# Side-chain swaps in a nanobody against a TIGR02444 family protein

The target was a TIGR02444 family protein from Hyphomicrobiales, possibly a single domain of it.

Target sequence: MSPLPAHPAWNFVTRLYAAPDVAPACMRLQRLYDIDVTLMLFCLWRGSVCEAPLAPHLPNLMATAATWRISAVLPIRQTRMWLKAESASDPTMEGLYQRVLTAEIECEQGELLALTQHAEALCEGISEGPFPAVMAANLSGYLHAAGIAPTEADRTDMALILTAARG

Starting nanobody (VHH): QVKLQESGGGLVQPGESLTLSCAVSVRSFSFFEMGWYRQAPGKQREMVASIYSPTNIYYLDSVKGRFTVSRDNTKNTVKLQMNSLKPEDTAIYYCNADHILLGLRFNYWGQGTQVTVSS

Predicted complex (target, then binder):
Amino acid sequence: MSPLPAHPAWNFVTRLYAAPDVAPACMRLQRLYDIDVTLMLFCLWRGSVCEAPLAPHLPNLMATAATWRISAVLPIRQTRMWLKAESASDPTMEGLYQRVLTAEIECEQGELLALTQHAEALCEGISEGPFPAVMAANLSGYLHAAGIAPTEADRTDMALILTAARG
Amino acid sequence: QVKLQESGGGLVQPGESLTLSCAVSVRSFSFFEMGWYRQAPGKQREMVASIYSPTNIYYLDSVKGRFTVSRDNTKNTVKLQMNSLKPEDTAIYYCNADHILLGLRFNYWGQGTQVTVSS
């Protein structure tokens, strides 16, 4: 059982990442531009529940995400990768590997929860959604805030992700 | 469809070298942890080497210093350079691609290539 509170954003981003073609599209964008996939998918979730644009709040959200990645997510992922190798030659380490993998996932949940706390304050109450135009604008806005002018290939990947997010 | 294709196996004498190669048909290859595993007759499969990045490389103790894993993210290939081969290195060698994010795992295996080091 996760020690973290349940949140609809987590269900949304995990379902979205699991959708056909979405993970490869996210990975390509991350490889090219070093974007934070959790934050990128969060931007889509926010457009599914809130009509207000996310762009004015992106600097704070990007700083929050960066802090979580640097301080928690990337370090524990490194530890998990090391333990995967150790557990391959020592079966007694398998349990420790699994616990660290679980903690890595929970750090990703923690990052997402921190992002939701900013977003919920900025869009008081649950709006009736989804707002597809806002989802698209939030995704495009995040890429531009990250310094990216999308190429045709980038727009193809963005379209794949948006299509999956709608439904 | 994801496909991993190993090549470079064969029969060699002790002390000789072989290079295994794995061609991977997966989009966004660079985000996969790539690994070489081996399984000798009657033994459990064991990880021989893995590579995520130049600073994230692991080796089985018995091959450390003799084997080198590398990857080329532009060609979607991973290689295992095997030097100073010993009869105990005889096994089927398997390529593995593994990616985990947001609690989701994408894990793929090749069909294997035989390496035989005669005594």

Residues are numbered sequentially along each chain, not by an antibody scheme. All structures and binding changes here were computed, not measured.

The nanobody sat against a largely helical surface. Its CDR1 covered target Pro24, Met27 and Arg31, while CDR2 and nearby framework rested on the helix carrying target Met81 and Ala85. CDR3 laid hydrophobic side chains around target Tyr17. Binder Glu33 formed salt bridges with target Arg80 and Lys84, and binder Asp98 also paired with that lysine. This design was the first lead.

## R105Y

Versus the current lead, R105Y was predicted to be the weaker binder. Arg105 in CDR3 lay near the like-charged target Lys84. Tyrosine removed that pairing but found no lasting contact, so the arginine apparently offered something the contacts did not reveal.

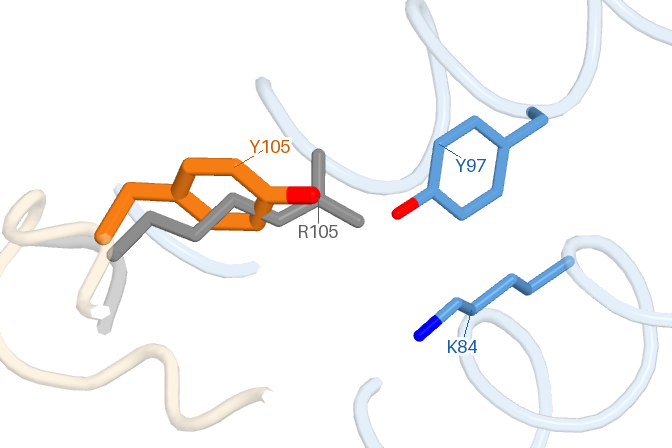
R105Y near target Lys84 and Tyr97, with the old side chain gray, the new one orange and target residues blue. Dashes in these pictures mark polar contacts in a single prediction; a bond that most other predictions lack is treated as absent in the text.

## S30P

S30P looked neutral for predicted binding. Proline leaned on target Arg31 as the CDR1 serine had, although binder Arg27 and Ser28 lost their contacts with target Pro24. The lead stayed.

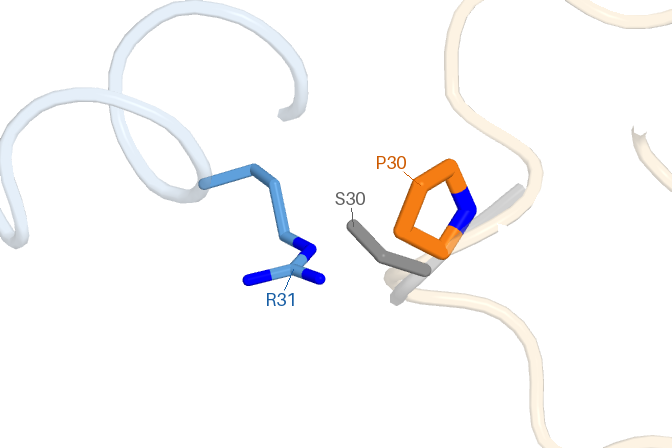
S30P beside target Arg31.

## Y52K and F106L

Between the current lead and this variant, the prediction favored neither. Lys52 in CDR2 kept the tyrosine's contact with target Met81. In CDR3, Phe106 had rested against target Tyr17 and Ala23, whereas leucine only grazed Ala23. Neither ring seemed essential, though the swaps could have offset each other.

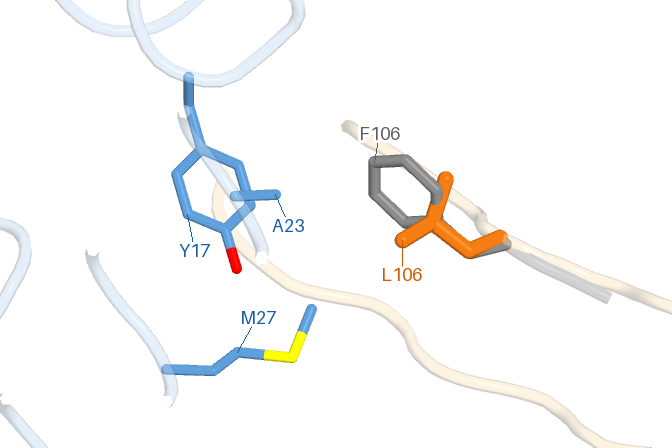
F106L with target Tyr17, Ala23 and Met27.

## Y52R and Y58L

This variant was expected to associate far less readily than the current lead. Arg52 still met target Met81, but CDR2 position 58 went from covering target Met81, Trp82 and Ala85 to covering only Ala85. Thinner packing, or an arginine on a helix already bearing positive charges, may have contributed.

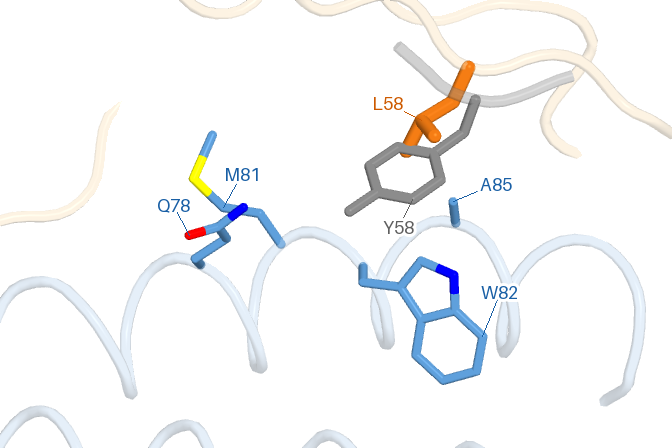
Y58L with target Gln78, Met81, Trp82 and Ala85.

## L102A

Against the current lead, L102A was predicted to bind far more weakly. Leu102 in CDR3 had nestled against target Trp10 and Tyr17, with its backbone hydrogen-bonded to target Glu108. With alanine, the nanobody could not be placed reliably, suggesting that the leucine was a hydrophobic anchor.

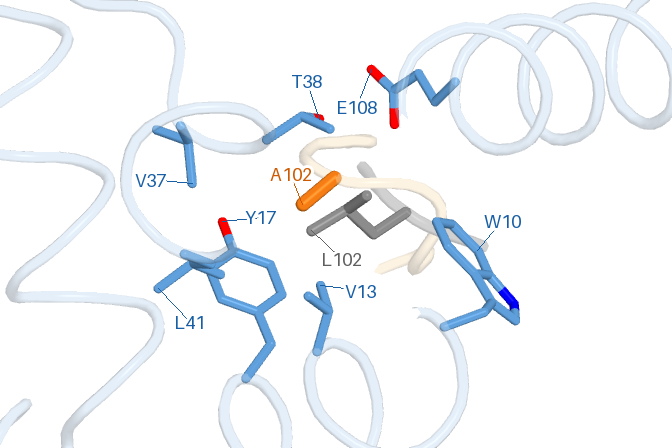
L102A amid target Trp10, Val13, Tyr17, Val37, Thr38, Leu41 and Glu108.

## N56L

N56L seemed to leave modelled binding unchanged. Asn56 in CDR2 only brushed target Gln78 and Met81, and leucine brushed just Gln78. Extra hydrophobicity probably had little to bury against at this edge.

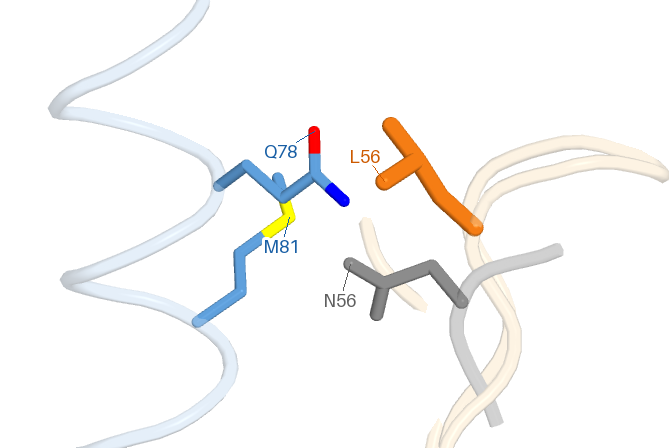
N56L near target Gln78 and Met81.

## S28T and I100T

Of this variant and the current lead, the lead was the better predicted binder. Ser28 in CDR1 had hydrogen-bonded to the backbone of target Pro24 and Arg28. Threonine lost those bonds while lying against target Met27 and Arg28, and binder Arg27 left target Pro24.

In CDR3, Ile100 had pressed against target Arg80 and Leu101, which the smaller, polar threonine only skimmed. Either swap could have caused the drop.

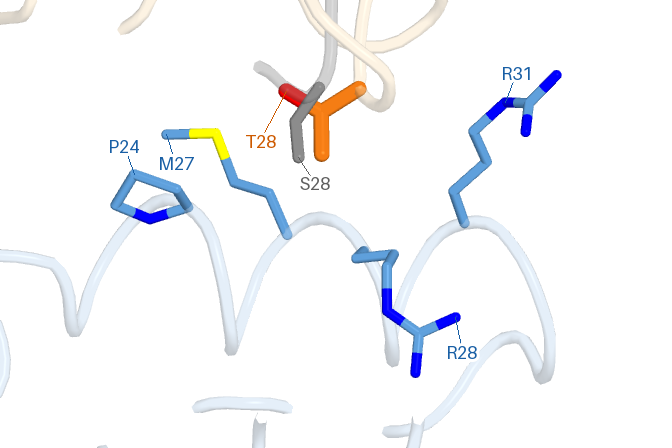
S28T with target Pro24, Met27, Arg28 and Arg31.

## S28F and Y58L

This variant was modelled to associate about as readily as the current lead. Phe28 traded the serine's hydrogen bonds for packing against target Pro24 and Met27, while Leu58 retained only target Trp82. Binder Arg27 lost target Pro24 and Asp157, and binder Ile100 lost target Arg80.

Y58L was therefore not always costly. The phenylalanine may have compensated, or Y52R may have driven the earlier loss.

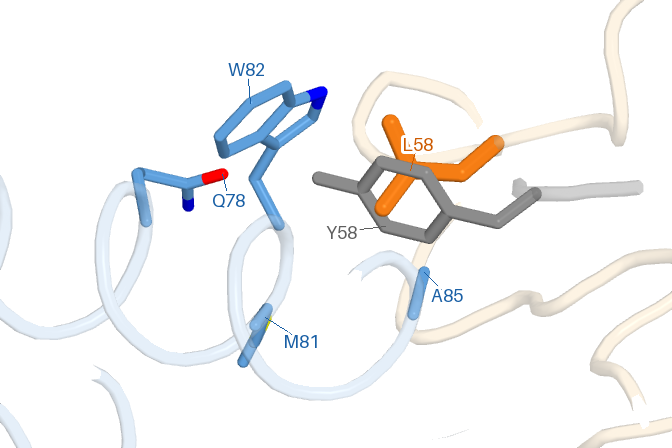
Y58L near target Gln78, Met81, Trp82 and Ala85.

## N56Q and L101R

Versus the current lead, this variant was the stronger predicted binder. Gln56 remained as peripheral as the asparagine. In CDR3, Leu101 had touched target Tyr17 and Val37. Arginine kept Tyr17, hydrogen-bonded to target Gln30 and lay against target Arg77 despite their like charges. Binder Ser28 lost its bond to target Pro24.

The new contacts pointed toward Arg101, but this variant could not separate the swaps. Both were carried forward in the new lead.

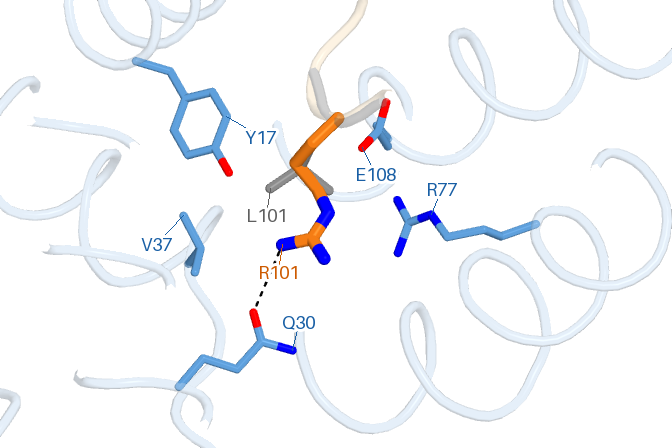
L101R with target Tyr17, Gln30, Val37, Arg77 and Glu108.

## R105Y again

R105Y appeared to hurt predicted binding in this background too. Tyrosine again removed the like charge near target Lys84 without finding a stable partner. In CDR1, binder Ser28 and Phe32 gained contacts, while Ser30 lost a hydrogen bond to target Arg31. Removing an apparent repulsion was evidently not enough.

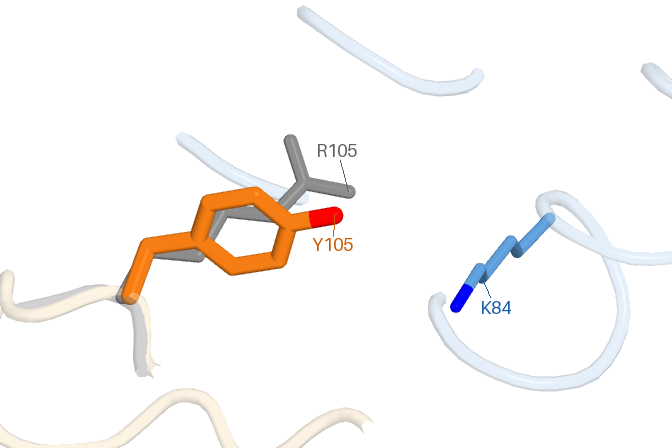
R105Y beside target Lys84.

## G103H and L104F

Neither this CDR3 variant nor the current lead came out ahead in predicted binding. His103 reached target Ile105, which glycine had scarcely met. Leu104 had spanned target Thr14, Tyr17 and Ala18, but phenylalanine kept only Ala18. Binder Ser30, Ile100 and Arg101 also shed contacts, so gains and losses may have cancelled.

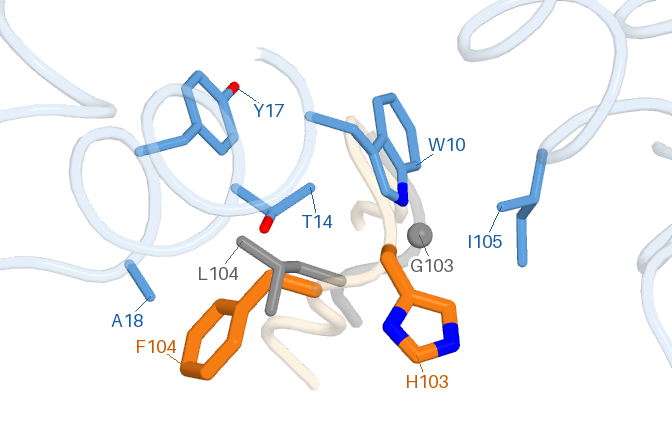
G103H and L104F with target Trp10, Thr14, Tyr17, Ala18 and Ile105.

## F106M

F106M was expected to associate more readily than the current lead, and it became the new lead. Methionine gave up the ring's packing against target Tyr17 and Ala23, only skimming Ala23 and Met27. Binder Leu102 gained target Val13, while Ser30, Arg101 and Leu104 each lost some contact.

The direct contacts did not explain the gain. A flexible, unbranched side chain may have let CDR3 settle differently.

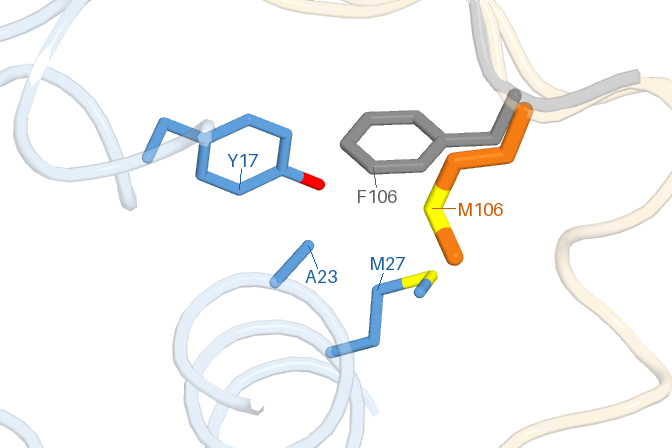
F106M with target Tyr17, Ala23 and Met27.

## R101L

Compared with the current lead, R101L was computed to be the weaker binder. By now, Arg101 formed a salt bridge with target Glu108 as well as its hydrogen bond to target Gln30. Leucine offered only nonpolar contact with target Tyr17 and Val37, and binder Glu33 lost its bridge to target Arg80.

This reversal isolated the value of Arg101, whose long stem and charged tip seemed to suit the mixed site. The arginine stayed.

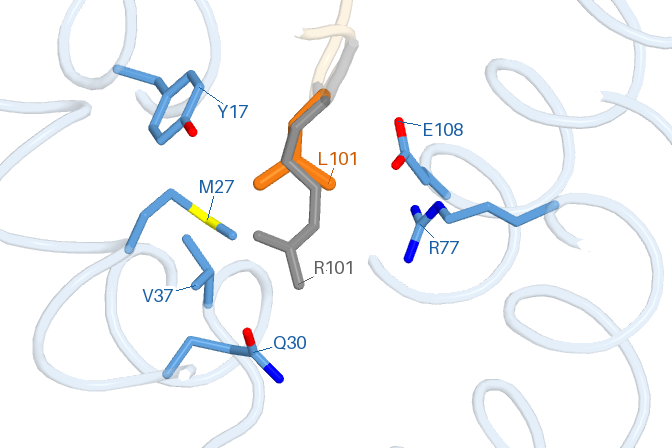
R101L with target Tyr17, Met27, Gln30, Val37, Arg77 and Glu108.

## S50P

S50P seemed neutral in the binding prediction. Both residues at this CDR2 position made only glancing contact with target Ala85. Binder Tyr52 took over from Met47 against target Lys84, and binder Gln56 engaged target Gln78 and Met81, without evident benefit. Serine was kept.

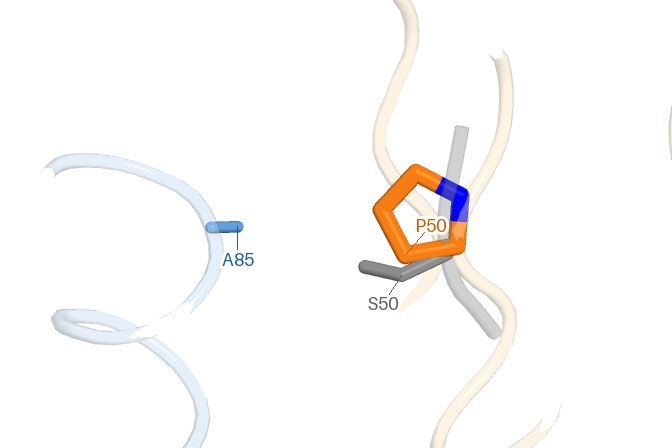
S50P near target Ala85.

## Y58M

Between the current lead and Y58M, predicted binding favored the lead. Tyr58 lay against target Trp82 and Ala85, and methionine kept both while adding target Met81. Wider contact thus did not help. The rigid ring may have fitted better, though the mixed results with leucine left that uncertain.

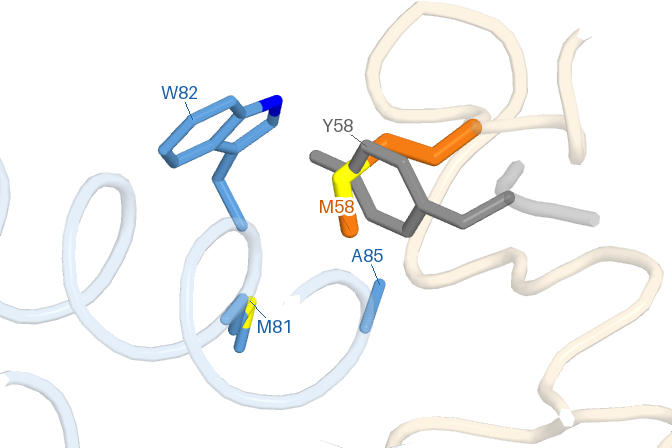
Y58M with target Met81, Trp82 and Ala85.

## F31L

F31L was modelled to associate more readily than the current lead, and it was carried forward. Leucine in CDR1 met the same target residues as phenylalanine: Met27, Gln30 and Arg31. Binder Ser28 gained packing and a hydrogen bond with target Arg31, and binder Arg105 bonded to target Tyr97, although binder His99 lost its bond to target Tyr17. The smaller side chain may have let CDR1 sit closer.

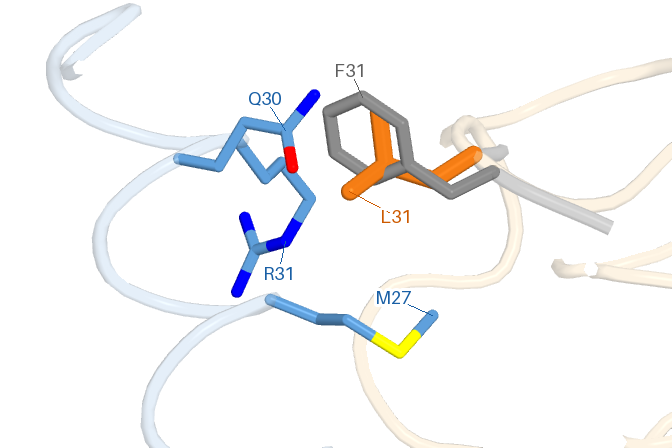
F31L with target Met27, Gln30 and Arg31.

## S28A

Versus the current lead, S28A was predicted to be an equally good binder. Alanine kept the packing against target Met27 and Arg31 but lost the serine's hydrogen bonds to target Met27, Arg28 and Arg31. Binder Met106 gained target Pro24, and binder Arg105 lost target Tyr97. The serine's bonds seemed dispensable, but the lead stayed.

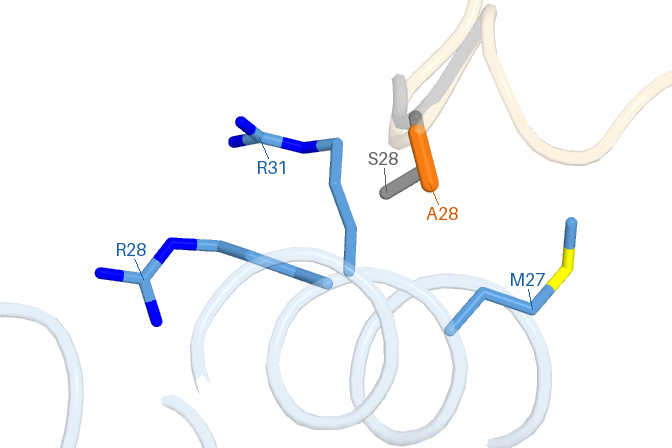
S28A with target Met27, Arg28 and Arg31.

## The resulting design

The best design overall carried F31L, N56Q, L101R and F106M. It was predicted to bind far better than the starting nanobody, with a confidently modelled interface.

Final sequence: QVKLQESGGGLVQPGESLTLSCAVSVRSFSLFEMGWYRQAPGKQREMVASIYSPTQIYYLDSVKGRFTVSRDNTKNTVKLQMNSLKPEDTAIYYCNADHIRLGLRMNYWGQGTQVTVSS

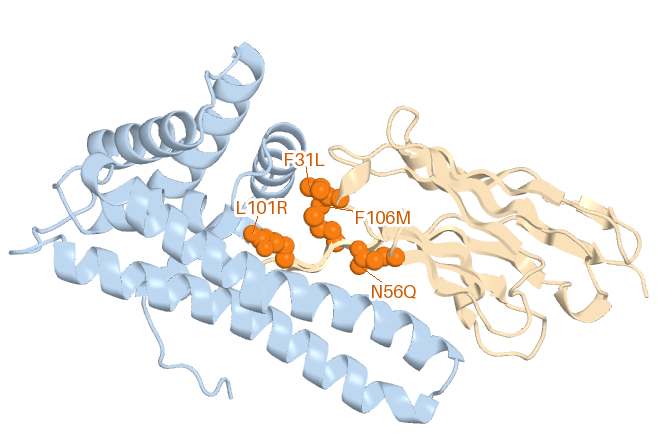
The whole final complex, with the target pale blue, the binder pale orange and side chains that differ from the start as orange spheres.

## What this target wants from a binder

The predictions favored a substantial hydrophobic side chain at binder position 102, where leucine met target Trp10, Val13 and Tyr17. Beside it, they favored arginine at 101, able to lie along target Tyr17 and pair with target Glu108. Leucine at binder position 31 and methionine at 106, both near target Met27, did better than phenylalanine.

Along the helix bearing target Trp82, the models favored binder Tyr58 over methionine. Binder Glu33 and Asp98 complemented target Arg80 and Lys84 in the final model, though neither was swapped. Binder positions 28, 30, 50 and 56 tolerated some change.

The predictions argued against alanine at binder position 102, tyrosine in place of binder Arg105, and the pairs Y52R with Y58L and S28T with I100T. They tended to reward side chains suited to their surroundings over added bulk or extra contacts.